Side-chain changes in a nanobody designed against a bacterial peptide ABC transporter substrate-binding protein

The target was a bacterial peptide ABC transporter substrate-binding protein, possibly a single domain of it: MAVSIPESDWKKFRRLREVALERFCDRTLQEIAKLAADASSGLHQRYLKIYTLMQRRDREMGRAFDDPRRSWALQQLSVMYALGLLEVGELDAFTDKTREVVKFLSTR

The starting nanobody, numbered sequentially rather than by an antibody scheme, was: QVQLVESGGGLVQPGGRLRLSCAASGFTFSNYAMQWYRQSPGTERELVAAIASDGDLTDYGDSVKGRFTISRDNAKTTVYLEMNSLKPEDTATYYCSAFNVDAQYWGRGTQVTVSS

A model of the two together, with the target as the first chain:
Amino acid sequence: MAVSIPESDWKKFRRLREVALERFCDRTLQEIAKLAADASSGLHQRYLKIYTLMQRRDREMGRAFDDPRRSWALQQLSVMYALGLLEVGELDAFTDKTREVVKFLSTR
Amino acid sequence: QVQLVESGGGLVQPGGRLRLSCAASGFTFSNYAMQWYRQSPGTERELVAAIASDGDLTDYGDSVKGRFTISRDNAKTTVYLEMNSLKPEDTATYYCSAFNVDAQYWGRGTQVTVSS
Repeated sequence: MAVSIPESDWKKFRRLREVALERFCDRTLQEIAKLAADASSGLHQRYLKIYTLMQRRDREMGRAFDDPRRSWALQQLSVMYALGLLEVGELDAFTDKTREVVKFLSTR
Repeated sequence: QVQLVESGGGLVQPGGRLRLSCAASGFTFSNYAMQWYRQSPGTERELVAAIASDGDLTDYGDSVKGRFTISRDNAKTTVYLEMNSLKPEDTATYYCSAFNVDAQYWGRGTQVTVSS
């Protein structure tokens, strides 16, 4: 038993990661569209808000998704969970150990 | 500014023991899980041990379980790694890391060499 994700959960993690990445991108693109359409802000302000949003979202993307490896997949899964990218029941497919570690790593 | 400063590394014979410390500053230590990673030349960095922000849960890599103990003192903002029954395979640079879902920070590392 290790801090690395169990082999039996590694394939599940990789599949869920792909889904979570699409959700993250969809959410971000919707945020961009909303900022671009906000007539209460001037054009330069909309540009700056979108620029700032993208910088923030890129940092989150890196933490949740970059360079997936077994030795830190549980950390990445915890970030995906904290960002609200996992639907009800998606953690249930993982072993009890994985769910416990995700809970422990998600505590702030 | 965030700082993680490891100490306690050195040269030790097989079967020996060492205690690593990592002094933390510049962030709210009690909000972070603390971790020890290690890396040998030519290998990938591996997670050795982790301890929850409140100290209630620990976990270890399979190769060190039963020999290493992670602990933390939130009042001193310090995390420790007690290493017993050291083997040549434990030779590596050991890195302290602070993790929560918002951020991860790294120390510069301390060298541990196990050789006869």

All structures and binding outcomes described here were computed, and none was measured experimentally.

1. The first variant was Asp102→Arg/Gln104→Phe, in the binder's CDR3. Asp102 had formed a salt bridge with target Arg108 and a backbone hydrogen bond to target Arg63, while Gln104 only grazed target Arg63 and Gln75. Predicted affinity increased, and this became the running best. Arg102 hydrogen-bonded to the target's Arg108 backbone, Phe104 lay against target Trp72 and Gln75, and binder Tyr37 and Trp106 gained contacts with target Ser71 and Trp72, respectively. Aromatic packing may have helped, although neither change was isolated.

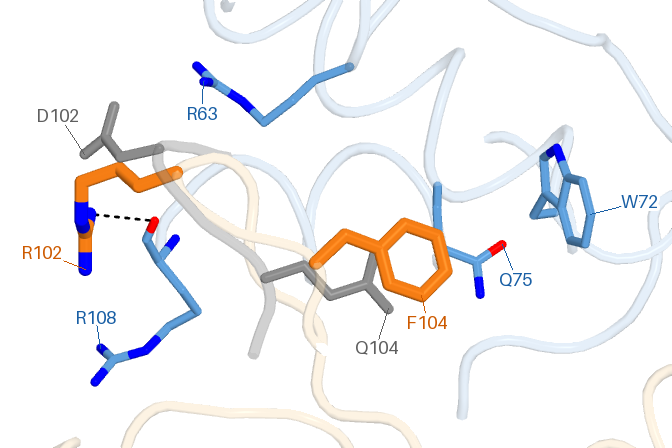
Asp102→Arg/Gln104→Phe near target Arg63, Trp72, Gln75 and Arg108, with old side chains gray, new ones orange and target residues blue. These views use one predicted model apiece and draw its polar contacts as dashes; some don't hold up in repeat predictions, and the text doesn't count them.

2. Leu57→Gly removed a CDR2 side chain that lightly touched target Met1. Computed binding went down, and no reliable pose emerged. So faint a contact hardly explained the loss, though glycine may have loosened the loop.

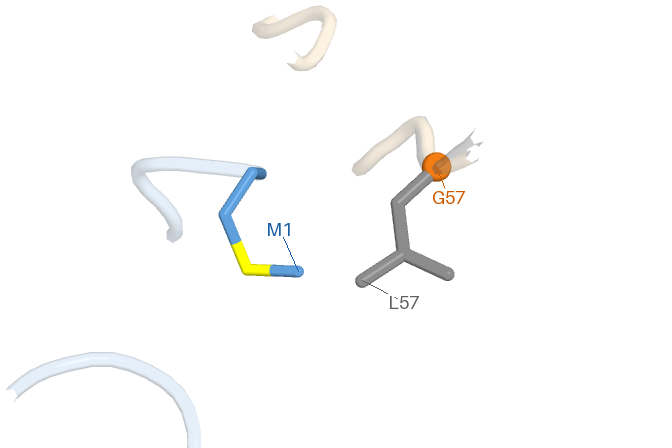
Leu57→Gly beside target Met1, overlaid on the earlier pose.

3. Phe104→Leu replaced the binder ring resting on target Trp72 and Gln75 with a branched aliphatic group. Predicted affinity decreased sharply, and the binder could not be placed with confidence. Leucine presumably lacked the flat face suited to that surface.

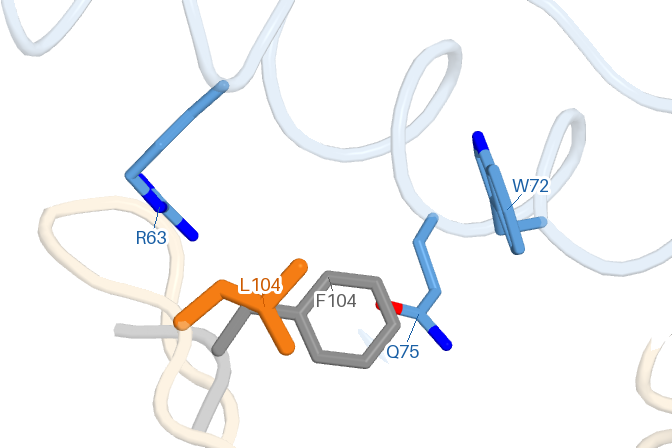
Phe104→Leu near target Arg63, Trp72 and Gln75.

4. Phe104→Tyr added a hydroxyl to the same ring beside target Trp72 and Gln75. Computed binding went far down, leaving the pose uncertain. Aromaticity alone was evidently insufficient, perhaps because the hydroxyl found no partner.

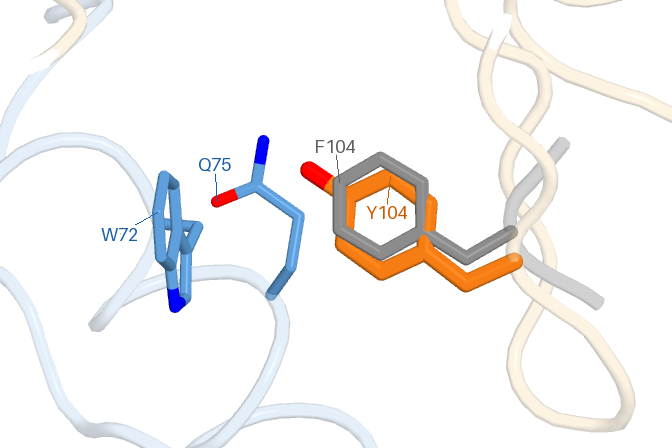
Phe104→Tyr near target Trp72 and Gln75.

5. Leu57→Gly/Val101→Gly/Ala103→Ser altered CDR2 and CDR3 together. Leu57 had brushed target Met1, and Ala103 target Arg63. Val101 had nestled against target Ser78, Val79, Ala82 and Ser106, with its backbone bonded to target Arg63. Predicted affinity decreased, with no dependable pose. Removing valine probably sacrificed nonpolar packing, but Leu57→Gly had already been unfavorable alone.

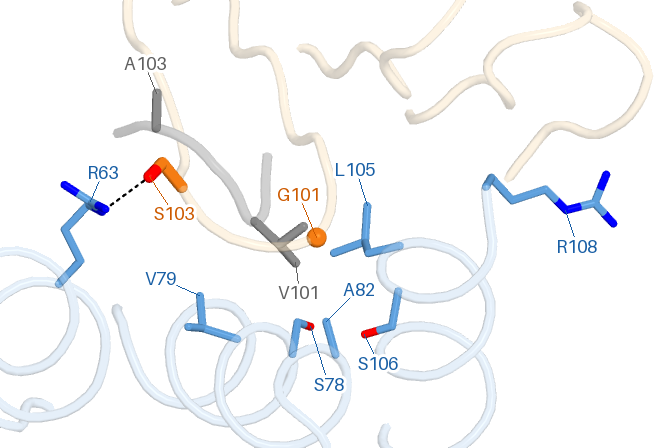
Val101→Gly/Ala103→Ser near target Arg63, Ser78, Val79, Ala82 and Ser106.

6. Asn100→Phe/Ala103→Ser/Phe104→Trp enlarged three CDR3 side chains. Asn100 and Ala103 had grazed target Arg108 and Arg63, respectively, while Phe104 rested on target Trp72 and Gln75. Computed binding went down steeply, and the placement was unresolved. The combined bulk may have crowded the loop, but no single change could be blamed.

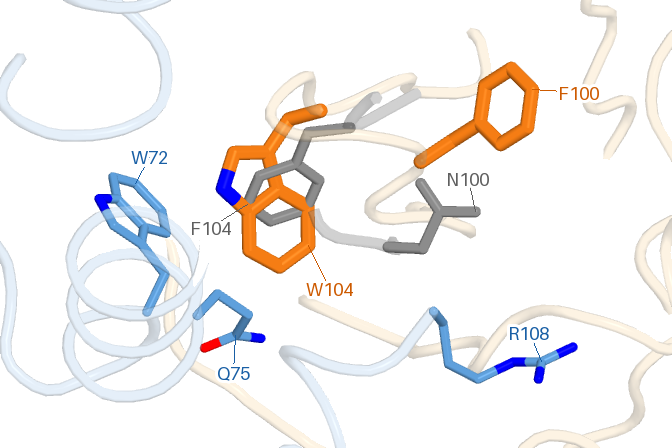
Asn100→Phe/Phe104→Trp near target Trp72, Gln75 and Arg108, overlaid on the earlier pose.

7. Ala103→Gly deleted a CDR3 methyl group from a residue in marginal contact with target Arg63. Predicted affinity increased, making this the running best. Gly103 touched that arginine just as lightly, so contacts did not explain the gain. Glycine may have let the loop adopt a less strained backbone.

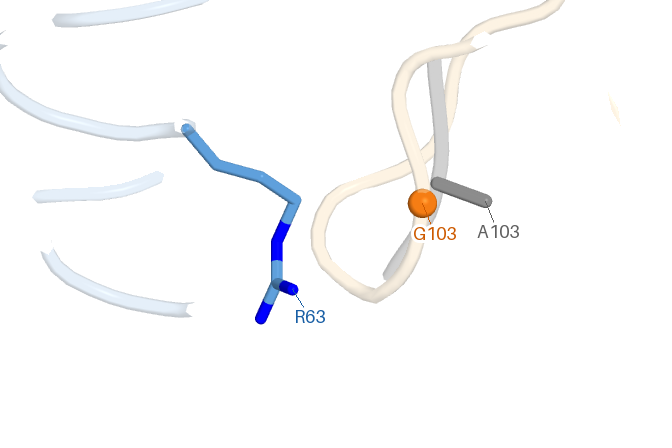
Ala103→Gly beside target Arg63.

8. The next variant was Leu57→Trp/Asp59→Val/Phe104→Tyr. Leu57 had skimmed target Met1 and the target's own Phe104, and binder Phe104 lay on target Trp72 and Gln75. Asp59, in CDR2, had contacted target Met1, Ala2 and Val3, hydrogen-bonding to the Val3 backbone. Computed binding went far down, without a trustworthy pose. A valine side chain cannot accept a hydrogen bond, though the tyrosine might alone have accounted for the result.

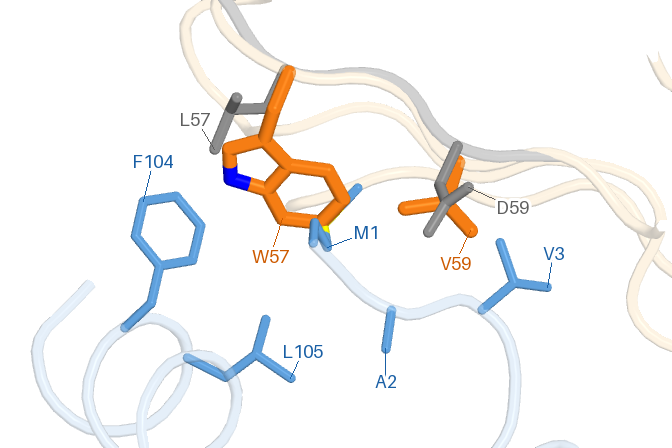
Leu57→Trp/Asp59→Val near target Met1, Ala2, Val3 and Phe104, overlaid on the earlier pose.

9. Gln35→Leu/Leu57→Glu changed a CDR1 residue grazing target Gln75 and the leucine near target Met1 and Phe104. Predicted affinity decreased greatly, and the binder shifted. Leu35 brushed target Gln75 and Leu105, and Glu57 pressed on target Phe104, while framework Tyr37 and Arg45 lost contacts around target Ser71 and Trp72. A charge beside a nonpolar patch plausibly disturbed the fit.

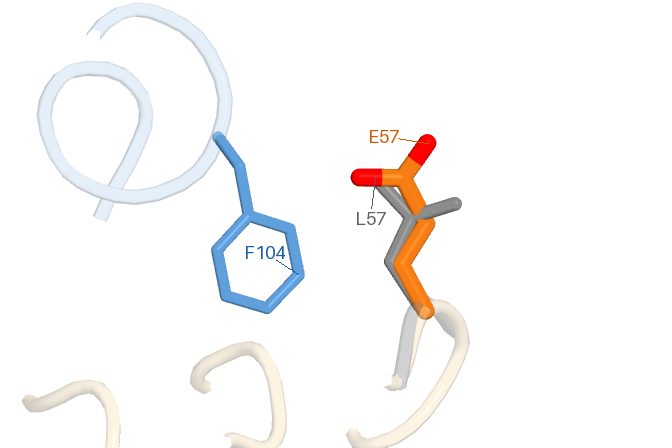
Leu57→Glu beside target Phe104, with the earlier binder overlaid on the new pose.

10. In Leu57→Ile/Asp59→Phe/Phe99→Val, the first two positions had touched the target's N-terminus, and Phe99 of CDR3 had covered target Gln75, Val79 and Leu105. Computed binding went down heavily, and no convincing complex was modelled. Losing the Asp59 hydrogen bond or shrinking the ring at 99 could each have contributed.

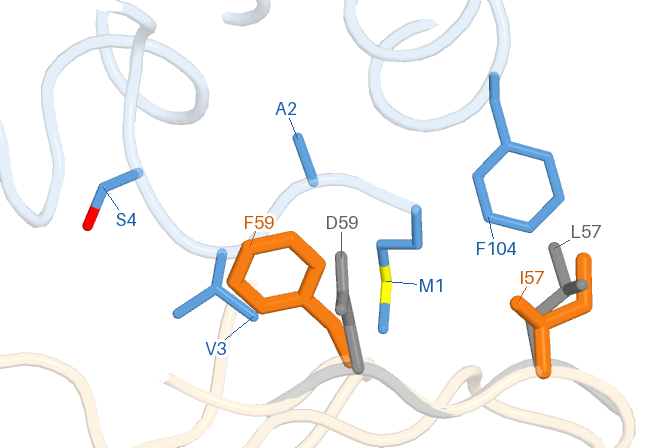
Leu57→Ile/Asp59→Phe near target Met1, Ala2, Val3 and Phe104, overlaid on the earlier pose.

11. Asp54→Glu/Leu57→Glu lengthened a CDR2 acid that had no persistent target contact and replaced the leucine skimming target Met1 and Phe104. A large decrease in predicted affinity followed, with the pose undetermined. Glu57, shared with variant 9, was the likelier cause.

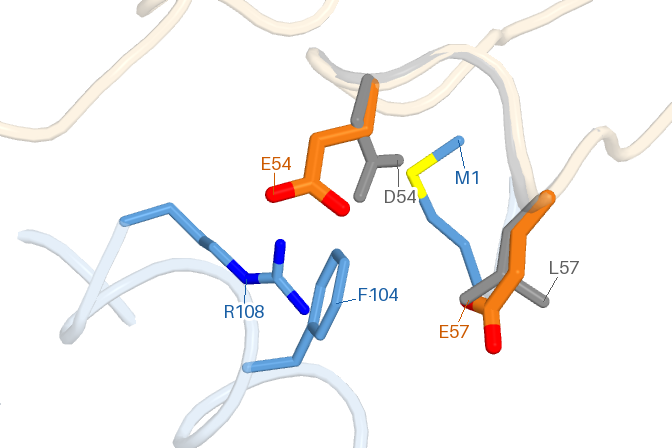
Asp54→Glu/Leu57→Glu near target Met1, Phe104 and Arg108, overlaid on the earlier pose.

12. Asn31→Asp/Leu57→Tyr/Phe104→Leu spanned all three CDRs. Asn31 had made no lasting contact, Leu57 had brushed target Met1 and Phe104, and binder Phe104 had rested on target Trp72 and Gln75. Computed binding went far down, and the placement was unreliable. Phe104→Leu had done as much alone, so little was learned about its companions.

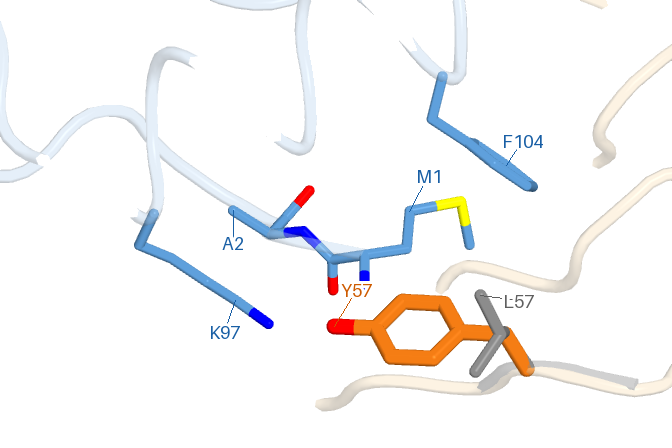
Leu57→Tyr near target Met1, Ala2, Lys97 and Phe104, overlaid on the earlier pose.

13. Asp59→Ile/Phe104→Gly removed both the acid bonded to the target's Val3 backbone and the ring on target Trp72 and Gln75. Predicted affinity decreased markedly, and no credible pose remained. Two separate footholds had probably been weakened at once.

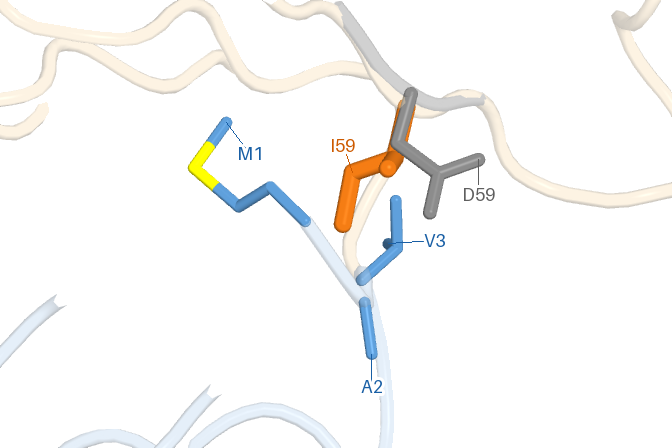
Asp59→Ile near target Met1, Ala2 and Val3, overlaid on the earlier pose.

14. Leu57→Glu/Arg102→Asp placed acids at both positions. Leu57 had grazed target Met1 and Phe104, and Arg102 had hydrogen-bonded to target Arg63 and Arg108. Computed binding went down sharply, leaving the pose in doubt. The restored aspartate could in principle pair with target Arg108, but any such benefit apparently failed to offset the presence of Glu57 or the loss of arginine.

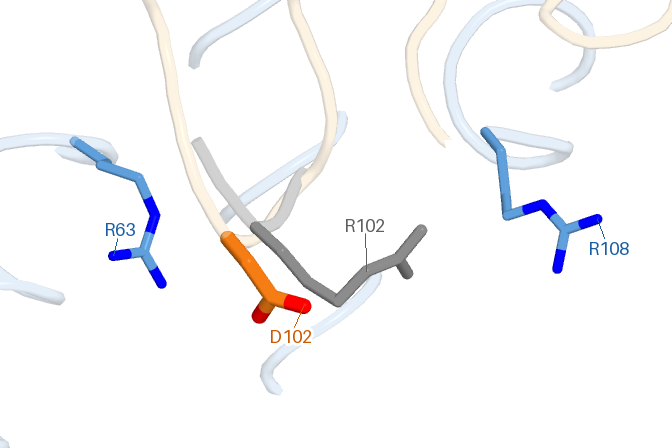
Arg102→Asp near target Arg63 and Arg108.

15. Ala33→Leu/Gln35→Leu/Ala52→Ser modified CDR1 and CDR2. Ala33 had no regular target partner, Gln35 had grazed target Gln75, and Ala52 had sat against target Phe104. Predicted affinity increased greatly, and the variant became the running best. Leu33 reached lightly to target Met1, Val3 and Leu105, Leu35 stayed near target Gln75, and Ser52 brushed target Met1 and Phe104. The leucines may have filled nonpolar space, although these faint contacts explained the gain only partly and no change was isolated.

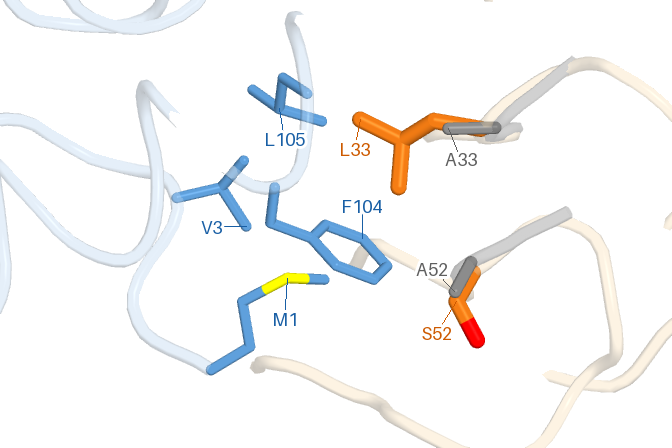
Ala33→Leu/Ala52→Ser near target Met1, Val3, Phe104 and Leu105.

16. Arg102→Lys/Gly103→Pro changed the arginine bonded to target Arg63 and Arg108 and the glycine just touching target Arg63. Computed binding went far down, with no secure placement. Proline may have forced an unsuitable backbone on the loop, and lysine offers fewer hydrogen-bond donors than arginine.

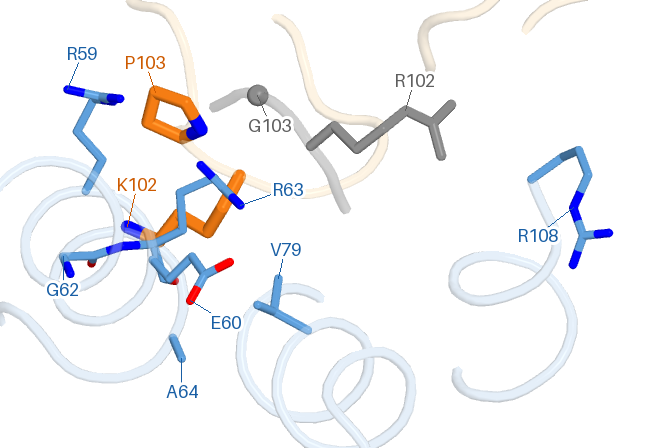
Arg102→Lys/Gly103→Pro near target Arg63, Val79 and Arg108, overlaid on the earlier pose.

17. In Ser52→Ala/Leu57→Tyr/Arg102→Asp, Ser52 had skimmed target Met1 and Phe104, Leu57 had by now settled against both, and Arg102 had bonded to target Arg63 and Arg108. Predicted affinity decreased steeply. Ala52 and Tyr57 touched only target Phe104, and Asp102 kept only its backbone bond to target Arg63. Releasing target Met1 and Arg108 probably contributed.

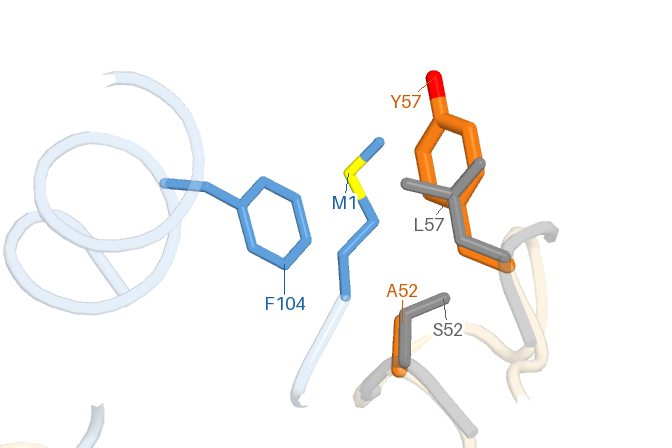
Ser52→Ala/Leu57→Tyr near target Met1 and Phe104.

18. Leu33→Ala/Arg102→Asp/Gly103→Ala restored three starting residues. Leu33 had brushed target Met1, Val3 and Leu105, Arg102 had bonded to target Arg63 and Arg108, and Gly103 had grazed target Arg63. Computed binding went down greatly, and the pose moved. Asp102 regained its salt bridge to target Arg108 and Asp59 found target Lys97, but Ala33 only skimmed target Leu105, and both Leu57 and Asp59 left target Met1. The salt bridges seemingly could not compensate for a looser hold on the target's N-terminus.

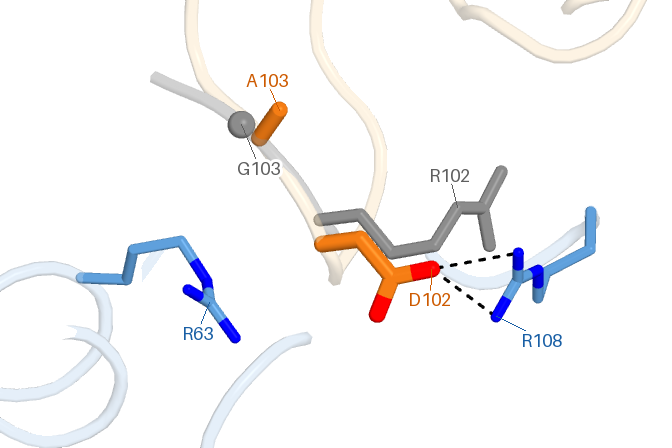
Arg102→Asp/Gly103→Ala near target Arg63 and Arg108.

19. Ser53→Asp/Phe104→Trp changed a CDR2 serine with no sustained contact and the binder ring lying on target Arg63, Trp72 and Gln75. Predicted affinity increased, and both changes were kept. Asp53 and its neighbor Asp54 formed salt bridges with target Arg108, and Trp104 extended the packing to target Gln76, while framework Leu47 lost contact with target Val3. Either change could have supplied the gain. The contrast with variant 6 suggested that tryptophan's fit depended on the surrounding residues.

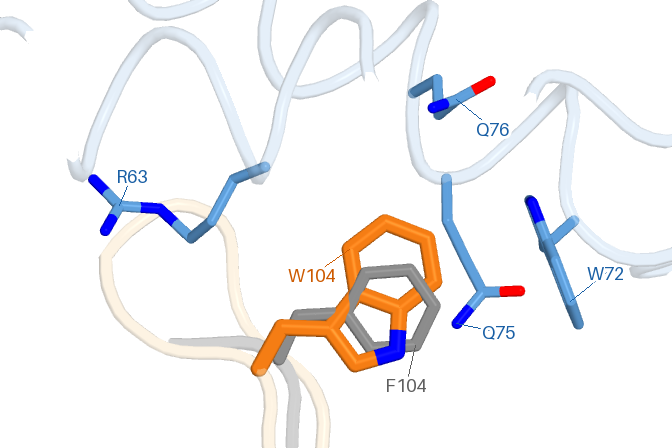
Phe104→Trp near target Arg63, Trp72, Gln75 and Gln76.

Variant 19 was the best design overall, with a confidently modelled interface and predicted affinity far above that of the start. It carried Ala33→Leu/Gln35→Leu/Ala52→Ser/Ser53→Asp/Asp102→Arg/Ala103→Gly/Gln104→Trp, giving the sequence: QVQLVESGGGLVQPGGRLRLSCAASGFTFSNYLMLWYRQSPGTERELVAAISDDGDLTDYGDSVKGRFTISRDNAKTTVYLEMNSLKPEDTATYYCSAFNVRGWYWGRGTQVTVSS

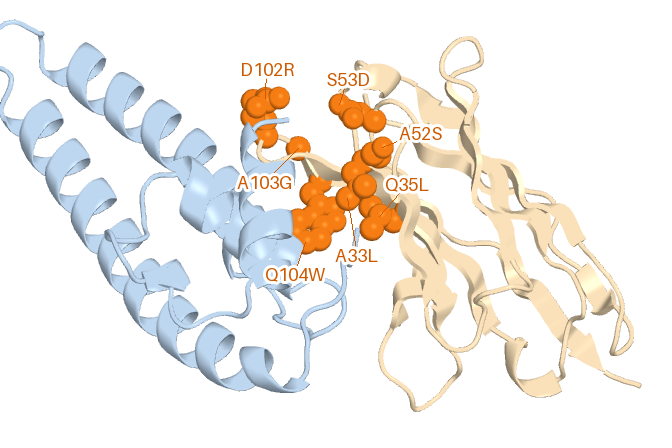
The final complex, with the target pale blue, the binder pale orange and side chains differing from the start as orange spheres.

The predictions favored a CDR3 with nonpolar side chains against the target's helices: Phe99 on target Gln75, Val79 and Leu105, Val101 on target Ser78, Val79 and Ala82, and phenylalanine or tryptophan at 104 on target Trp72 and Gln75. They also favored glycine at 103, with the backbone at 101 and 102 bonded to target Arg63. Target Arg108 was best met by binder Arg102 at its backbone and by Asp53 and Asp54 at its charged side chain. Around target Met1 and Phe104, the preferred binder residues were Leu33, Ser52 and Leu57, with Leu35 carried alongside and Asp59 bonded to the target's Val3 backbone. Framework Tyr37, Glu44, Arg45 and Trp106 completed the interface around target Arg69, Ser71, Trp72 and Gln75.

The clearest substitutions to avoid, each lowering computed binding alone, were leucine or tyrosine at binder position 104 and glycine at 57. On weaker evidence from combined changes, the predictions also disfavored acidic or aromatic residues at 57, nonpolar replacements for Asp59, smaller side chains at 99 or 101, aspartate at 102, and lysine at 102 together with proline at 103.